# Fitting a nanobody to odorant binding protein 13

The surface covered by this nanobody is a mostly helical patch, with some adjoining loop, on odorant binding protein 13 from Harmonia axyridis. It offers a mixture of charged, polar and nonpolar side chains.

Target sequence: MRYSLLFFLVMSSLSFCMADPKADWQKKRQKVQDTCQKNSKVDPKIVEDIKTNGQFHDPDKKVKDFFYCLEVYHEFIDLQGNLQLETVKKHLKAVGVSDEKINEVTKRCAIKDKVKDTSLMAVAYFQCYARHLPRDVLVI

Starting nanobody: QVQLQESGGGLVQPGGSLRLSCAASGDVSSIFSVGWYRQSPGKQRELVATILRNGFTLHVYSVKGRFTISRENAKNAWYLQMNSLKPEDTGVYYCHADLDSGADSWGQGTQVTVSS

Here is the predicted structure of the unmutated complex.
Amino acid sequence: MRYSLLFFLVMSSLSFCMADPKADWQKKRQKVQDTCQKNSKVDPKIVEDIKTNGQFHDPDKKVKDFFYCLEVYHEFIDLQGNLQLETVKKHLKAVGVSDEKINEVTKRCAIKDKVKDTSLMAVAYFQCYARHLPRDVLVI
Amino acid sequence: QVQLQESGGGLVQPGGSLRLSCAASGDVSSIFSVGWYRQSPGKQRELVATILRNGFTLHVYSVKGRFTISRENAKNAWYLQMNSLKPEDTGVYYCHADLDSGADSWGQGTQVTVSS
């Protein structure tokens, strides 16, 4: 009780003062999600299903526009749909993904054959990253 | 710190146009995005449009095709061109800036009234 209680109280105080990059990320992504839902007018039920399952098929225009908005807003892609690899790596490192996992996923999800539909490119990046990373580090 | 000042509001007939301006001063290089919000009588403040530092623009569906957000880097100014105005566009329009630090700043608002 003596040193254990004192140590516990000190650690609790430090935890209250410490930065929390995962919590900061959750707050930022919710704000961006809300903005992009209004921009695309995507059905909120579809957004909730994507948040739960992470995978979906045959996205319509509203879903594609939604993912384009999310990824451009976070600067993970540029306006032409090109992946901003250093921005993505920096984000994943900040939210606690190991360097080994970052290197594995970014190589696995490199898309060489770009398509004309830049919003479809955004969906393709999301779906690949979602297969290899936990939901709490993704744009949605 | 960033200070924002809106201008360009007024009274206009339905179908008319207005251009709102937002001038920024202070640490303007830290601005990540600028957005326009509006507050209609008896309602909560709502997003209208946002423009990001990289040039990406976002417009809510109800104003797409009628409103256009833009920026002029040389003047540290942002604009909302509002065309085909409707009575439901009536409200106080606020300029809002998000900063790299995570802080934000609001202007004082400018009144837009659309009535016949």

All structures and outcomes here are model predictions, so experiments might tell a different story. Each mutant is made from the best design so far, the incumbent, and compared with it. Replacements are always in the binder, whose variable loops are CDR1, CDR2 and CDR3. Numbering is sequential along each chain and follows no antibody scheme.

## Leucine 52 to phenylalanine

What does an aromatic ring do at this CDR2 position?

Result: The mutant is inferior by the score, so the starting design stays. Neither has a reliable placement on the target, and contacts cannot explain the difference.

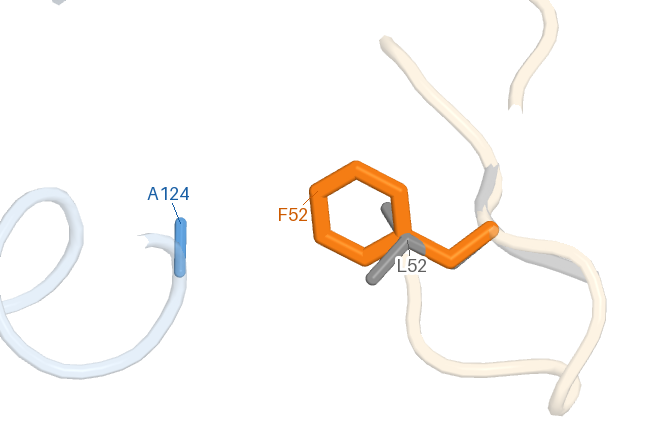
Leucine 52 to phenylalanine near target Ala124, with the old binder overlaid on the new pose, the old side chain gray, the new one orange and the target blue. Dashes in these pictures mark polar contacts in a single prediction; the text counts only contacts that most of the models share.

## Histidine 59 to serine

How does a smaller polar side chain fare in CDR2?

Result: The score is essentially unchanged, and His59 remains. The binder's position is still uncertain.

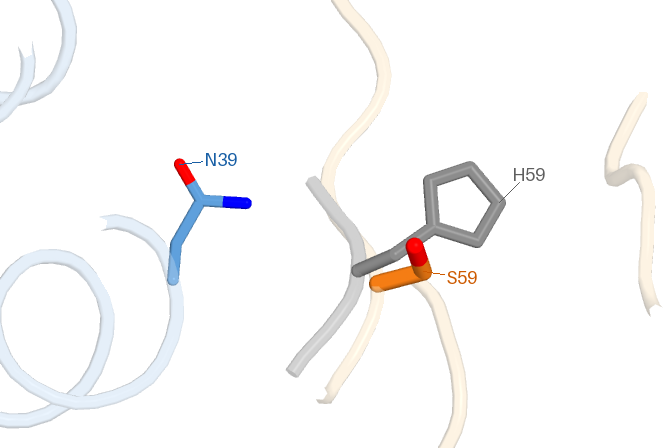
Histidine 59 to serine, with target Asn39.

## Serine 33 to threonine, asparagine 54 to glutamine, leucine 58 to phenylalanine

What follows from enlarging one CDR1 and two CDR2 side chains?

Result: The modelled interface deteriorates, and all three replacements are dropped. With no dependable pose, the cause is unclear.

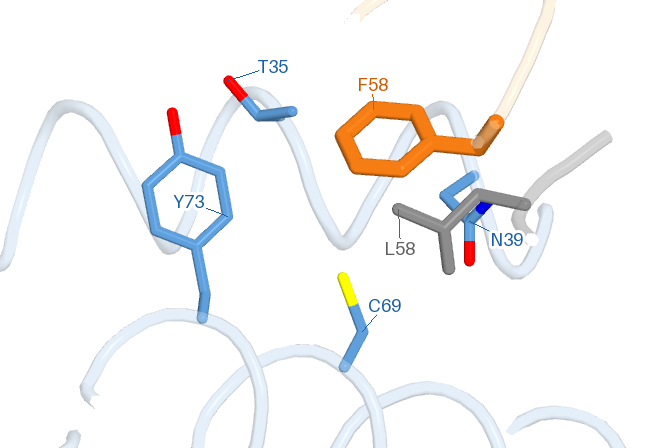
Leucine 58 to phenylalanine, with target Thr35, Asn39, Cys69 and Tyr73.

## Threonine 50 to phenylalanine, asparagine 54 to leucine, phenylalanine 56 to tyrosine

What if CDR2 trades two polar residues for nonpolar ones and gains a ring hydroxyl?

Result: This combination is inferior by the score and is set aside. Again, no trustworthy pose is available to interpret.

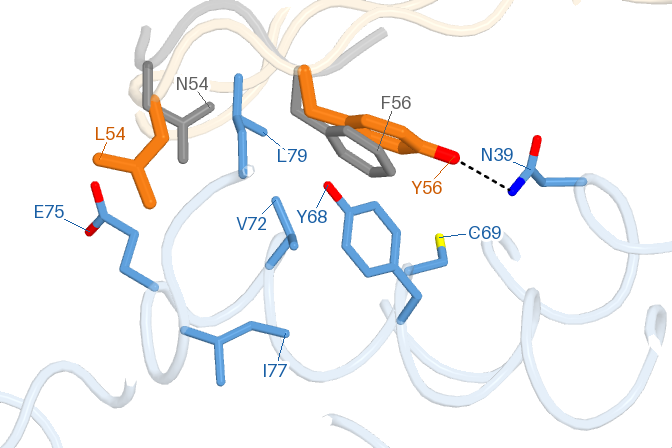
Phenylalanine 56 to tyrosine and asparagine 54 to leucine, with target Tyr68, Val72, Glu75 and Leu79.

## Leucine 58 to valine

What comes of shortening a nonpolar side chain in CDR2?

Result: The modelled interface improves, and this mutant becomes the incumbent. The binder now has a well-defined pose, with Val58 resting against target Thr35, Asn39 and Tyr73. A compact side chain may fit this spot more easily, though leucine's uncertain placement prevents a direct comparison.

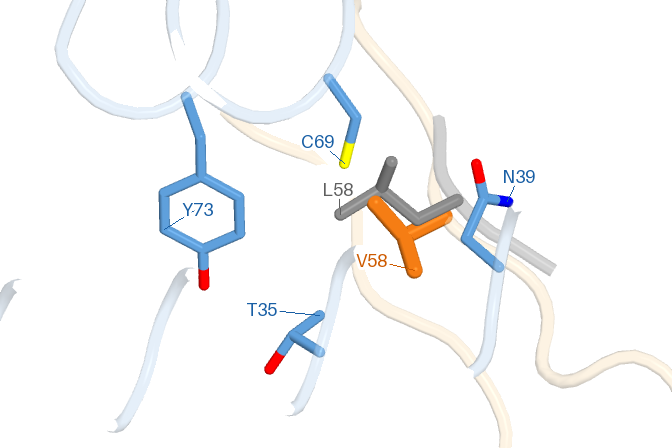
Leucine 58 to valine, with target Thr35, Asn39, Cys69 and Tyr73.

## Leucine 52 to arginine, arginine 53 to tyrosine, phenylalanine 56 to isoleucine

How does CDR2 respond when its positive charge and aromatic bulk move?

Result: The mutant is far inferior by the score, and the incumbent stands. Before the change, binder Leu52 lies against target Tyr73, Arg53 forms a salt bridge with target Glu75, and Phe56 covers target Tyr68, Cys69, Val72 and Leu79. Afterwards the pose is uncertain. Disturbing both packing and charge pairing is a plausible cause, but no single replacement can be blamed.

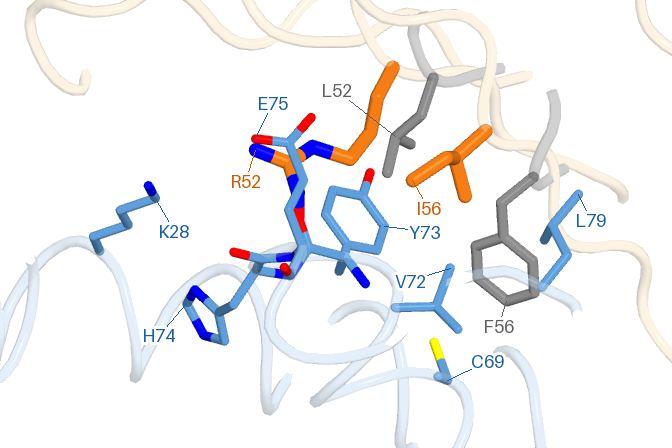
Phenylalanine 56 to isoleucine and leucine 52 to arginine, with target Val72, Tyr73, Glu75 and Leu79.

## Phenylalanine 32 to histidine

What does a smaller, more polar ring do in CDR1?

Result: The modelled interface holds about level, so Phe32 stays. Phenylalanine leans on target Tyr73 and Glu75. Histidine keeps the Tyr73 packing and hydrogen-bonds to that residue's backbone, perhaps offsetting the lost Glu75 contact.

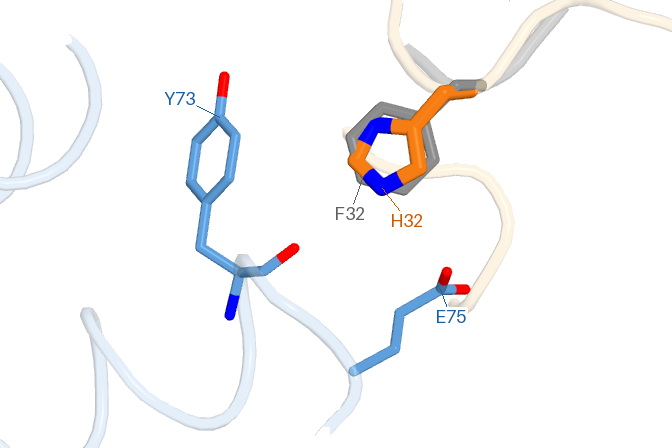
Phenylalanine 32 to histidine, with target Tyr73 and Glu75.

## Phenylalanine 56 to leucine

What if this CDR2 residue stays nonpolar but loses its ring?

Result: Leucine is superior by the score and is carried forward. It keeps contact with target Val72 and Leu79, leaves Tyr68 and Cys69, and reaches Tyr73. Binder Asn54 also gains a hydrogen bond to the backbone of target Val72, suggesting that the smaller side chain lets the loop settle more snugly.

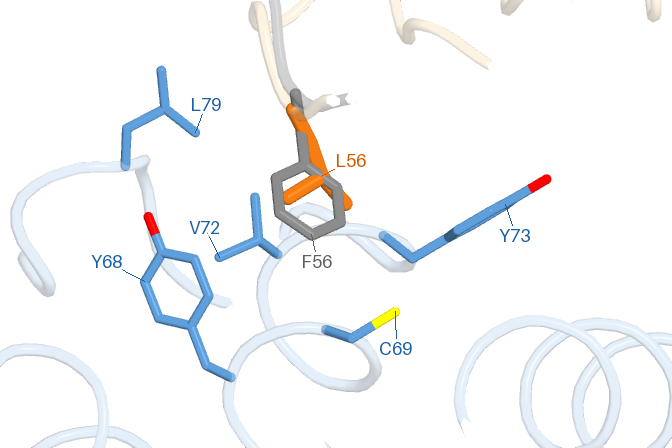
Phenylalanine 56 to leucine, with target Tyr68, Cys69, Val72, Tyr73 and Leu79.

## Phenylalanine 32 to leucine

How does the same exchange play out in CDR1?

Result: The modelled interface deteriorates sharply, and Phe32 is retained. Its ring lies against target Tyr73 and Glu75, whereas leucine makes no consistent contact. Since histidine is tolerated, a flat ring probably matters more here than hydrophobicity.

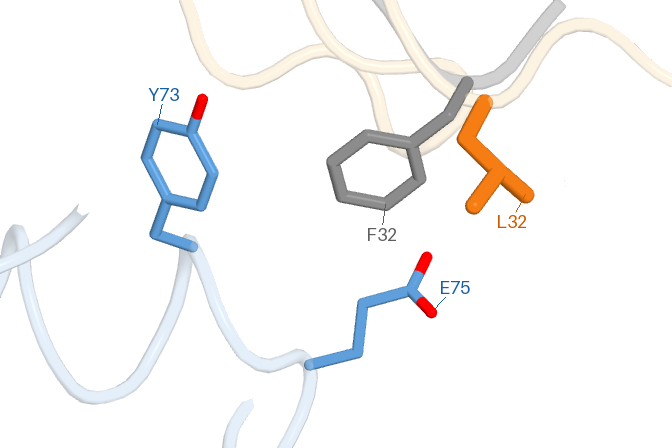
Phenylalanine 32 to leucine, with target Tyr73 and Glu75.

## Aspartate 98 to glutamate

What is the effect of lengthening an acidic side chain in CDR3?

Result: The modelled interface improves, and Glu98 joins the incumbent. Both acids form a salt bridge with target Lys31, while binder Leu47 loses contact with target Thr35. The extra methylene may ease the bridge's geometry, but the contacts alone do not explain the gain.

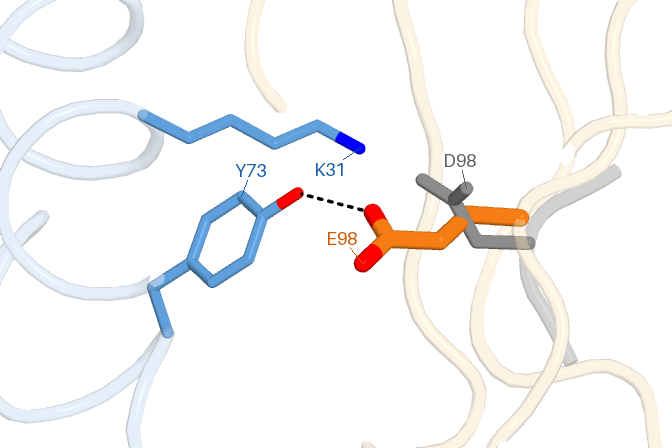
Aspartate 98 to glutamate, with target Lys31 and Tyr73.

## Arginine 53 to lysine, glycine 55 to phenylalanine, leucine 56 to phenylalanine

What happens with a different basic group and two added rings in CDR2?

Result: By the score this mutant is far inferior, and it is discarded. In the incumbent, Arg53 pairs with target Glu75, Gly55 grazes target Leu79, and Leu56 meets target Val72, Tyr73 and Leu79. The mutant has no reliable pose. Crowding or the loss of glycine's backbone freedom could contribute, but the effects cannot be separated.

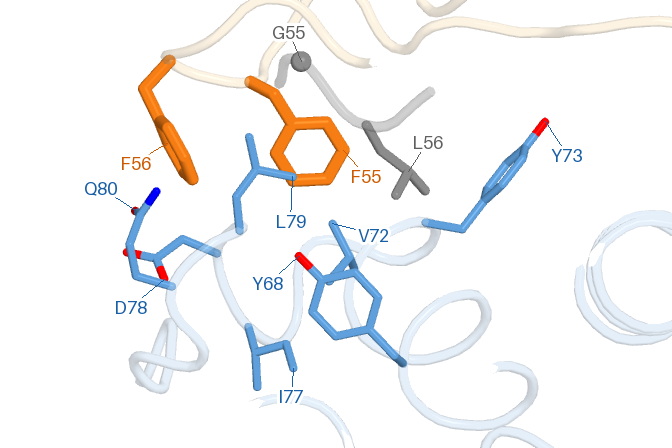
Leucine 56 and glycine 55 to phenylalanine, overlaid on the earlier pose, with target Tyr68, Val72, Tyr73 and Leu79.

## Leucine 56 to lysine

How does a long, positively charged side chain fare here?

Result: The modelled interface deteriorates markedly, so Leu56 stays. Lysine still touches target Val72 and Leu79 but exchanges Tyr73 for Tyr68, and binder Leu47 regains target Thr35. Placing a charge among largely nonpolar neighbours probably costs more than those contacts return.

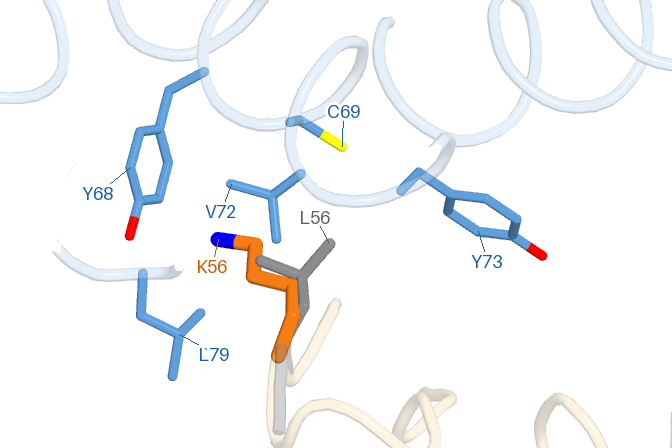
Leucine 56 to lysine, with target Tyr68, Val72, Tyr73 and Leu79.

## Phenylalanine 32 to leucine, serine 33 to methionine, asparagine 54 to tyrosine

What if CDR1 takes two flexible nonpolar residues while CDR2 gains a ring?

Result: The combination is far inferior by the score and is not kept. The pose becomes uncertain, leaving no dependable counterpart to Phe32's packing on target Tyr73 and Glu75 or Asn54's bond to target Val72. Ser33 has no regular contact to lose. Leu32 is damaging alone, so the roles of the other two replacements remain open.

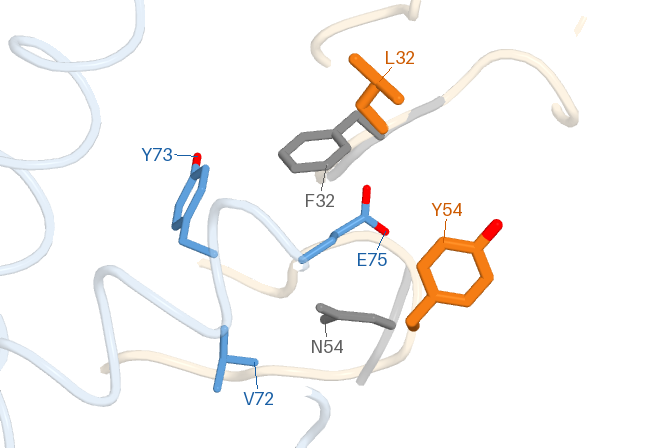
Asparagine 54 to tyrosine and phenylalanine 32 to leucine, overlaid on the earlier pose, with target Val72, Tyr73 and Glu75.

## Phenylalanine 32 to glutamine

What does a flexible amide do in place of the ring?

Result: The modelled interface deteriorates greatly, leaving the incumbent in place. Glutamine loses target Tyr73 and only brushes Glu75. Binder Val58 picks up contact with target Thr35, but Arg53 loses its salt bridge to target Glu75, and Lys64 its packing against target Asn39. The ring may therefore help position other parts of the binder.

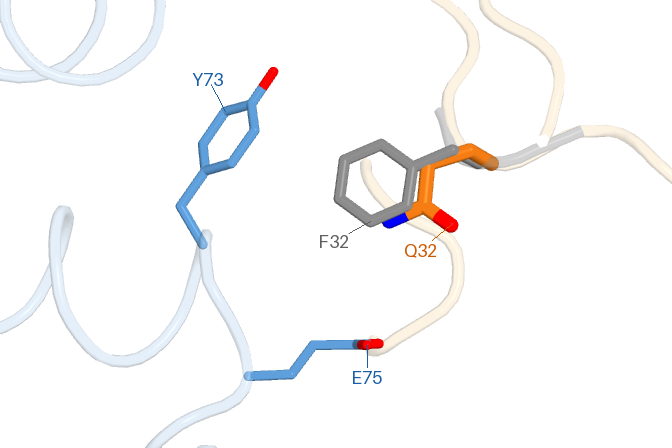
Phenylalanine 32 to glutamine, with target Tyr73 and Glu75.

## Phenylalanine 32 to methionine, glycine 55 to isoleucine, leucine 56 to isoleucine

How do three nonpolar, nonaromatic replacements behave together?

Result: The mutant is far inferior by the score, and none is adopted. It lacks a settled pose, whereas the incumbent uses these positions to touch target Val72, Tyr73, Glu75 and Leu79. Ring loss may contribute, as may the isoleucines, which branch close to the backbone and could restrict CDR2.

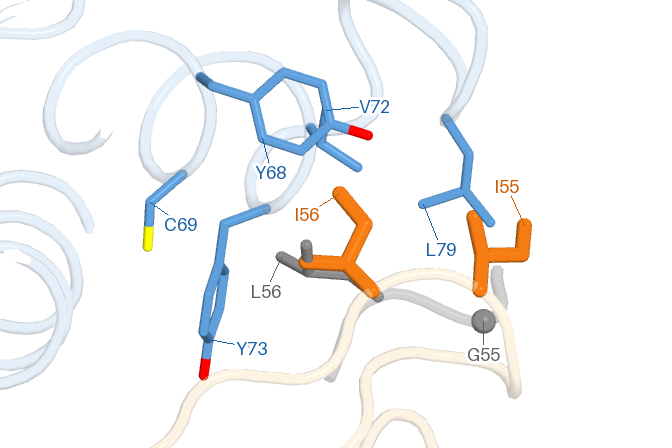
Leucine 56 and glycine 55 to isoleucine, overlaid on the earlier pose, with target Tyr68, Val72, Tyr73 and Leu79.

## Phenylalanine 32 to tyrosine, serine 33 to alanine, alanine 103 to proline

What if CDR1 gains one hydroxyl and loses another while CDR3 takes a proline?

Result: This mutant is superior by the score, and all three replacements go forward. Tyr32 preserves the packing against target Tyr73 and Glu75 and adds hydrogen bonds to target Lys28 and the Tyr73 backbone. Binder Leu47 regains target Thr35. Positions 33 and 103 make no consistent target contact before or after. The new bonds offer a plausible explanation, but Ala33 or Pro103 could act through loop shape, so the credit belongs to the group.

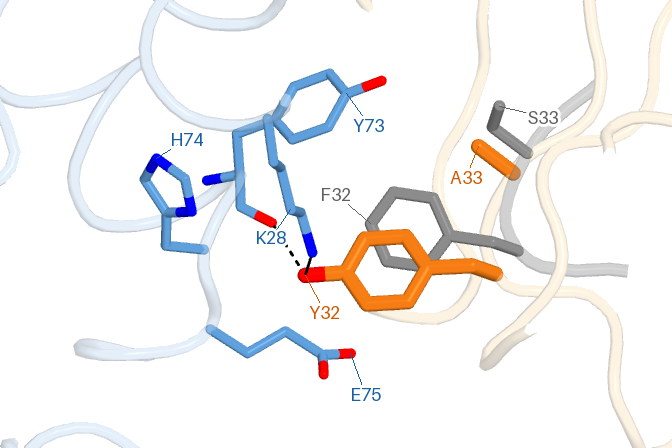
Phenylalanine 32 to tyrosine and serine 33 to alanine, with target Lys28, Tyr73, His74 and Glu75.

## Glycine 55 to glutamate, leucine 56 to isoleucine, glutamate 98 to lysine

What follows from an acid and altered branching in CDR2, plus a charge reversal in CDR3?

Result: The modelled interface deteriorates severely, and the incumbent is unchanged. Its Glu98 pairs with target Lys31 and hydrogen-bonds to Tyr73, while its Gly55 and Leu56 sit by target Leu79. The mutant cannot be placed reliably. Repulsion between binder Lys98 and target Lys31 is one possible cause, though the CDR2 replacements may also matter.

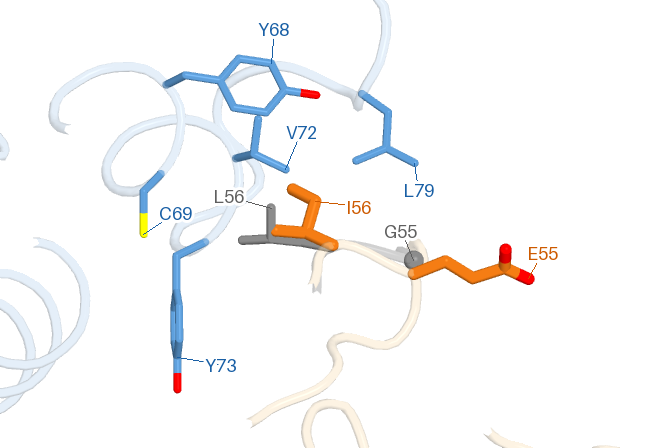
Leucine 56 to isoleucine and glycine 55 to glutamate, overlaid on the earlier pose, with target Tyr68, Val72, Tyr73 and Leu79.

## Tyrosine 32 to glutamine

How does one hydrogen-bonding side chain compare with another?

Result: Glutamine is far inferior by the score, so Tyr32 stays. The hydrogen bonds to target Lys28 and Tyr73 disappear, and only glancing contact with Tyr73 and Glu75 remains. Binder Arg53 again loses its salt bridge, supporting the idea that the ring steadies this region.

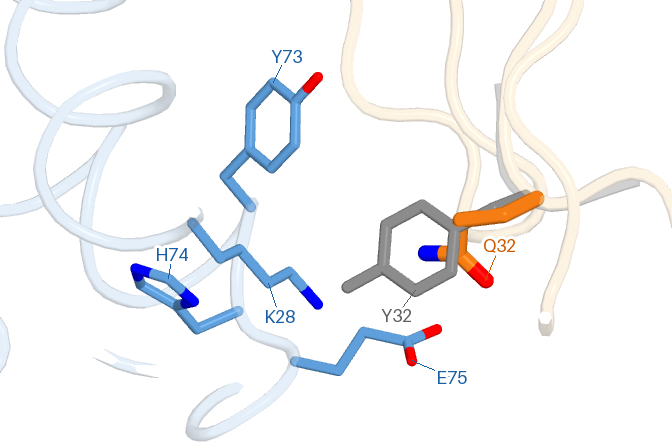
Tyrosine 32 to glutamine, with target Lys28, Tyr73, His74 and Glu75.

## The final design

The best design combines leucine 58 to valine, phenylalanine 56 to leucine, aspartate 98 to glutamate, phenylalanine 32 to tyrosine, serine 33 to alanine and alanine 103 to proline. It is far superior to the start by the score, and its interface is predicted with confidence.

Final sequence: QVQLQESGGGLVQPGGSLRLSCAASGDVSSIYAVGWYRQSPGKQRELVATILRNGLTVHVYSVKGRFTISRENAKNAWYLQMNSLKPEDTGVYYCHAELDSGPDSWGQGTQVTVSS

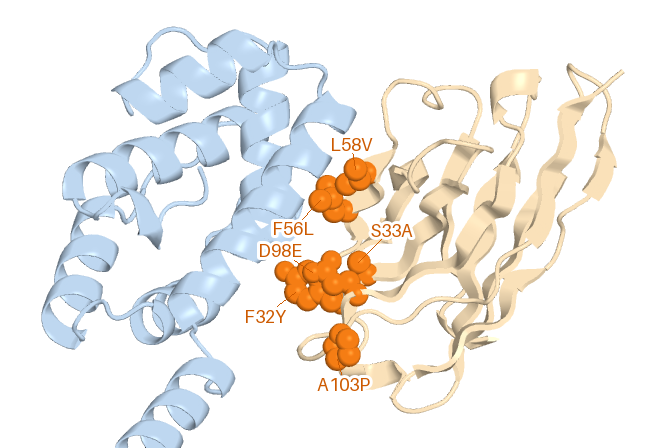
The whole final complex, with the target pale blue, the binder pale orange and side chains that differ from the start as orange spheres.

## What this target wants from a binder

The predictions favor an interface built around target Tyr73. At binder position 32 they prefer an aromatic ring: histidine roughly matches phenylalanine, and the best design has tyrosine. At 56 they favor leucine against target Tyr68, Val72, Tyr73 and Leu79, at 58 a compact valine beside target Thr35 and Asn39, and at 98 a glutamate facing target Lys31.

Other modelled contacts support these, although their side-chain preferences are less well tested. Nonpolar Leu52 meets target Tyr73, basic Arg53 pairs with target Glu75, and polar Asn54 bonds to the backbone of target Val72. Binder His59 and framework residues Leu47, Val60, Tyr61 and Lys64 extend the interface across target Thr35, Lys38, Asn39 and Lys41.

The predictions argue most clearly against leucine or glutamine at binder position 32 and lysine at 56. Replacing Gly55 or Arg53, or reversing the charge at 98, also looks unfavorable, but that evidence comes only from mutants with several replacements.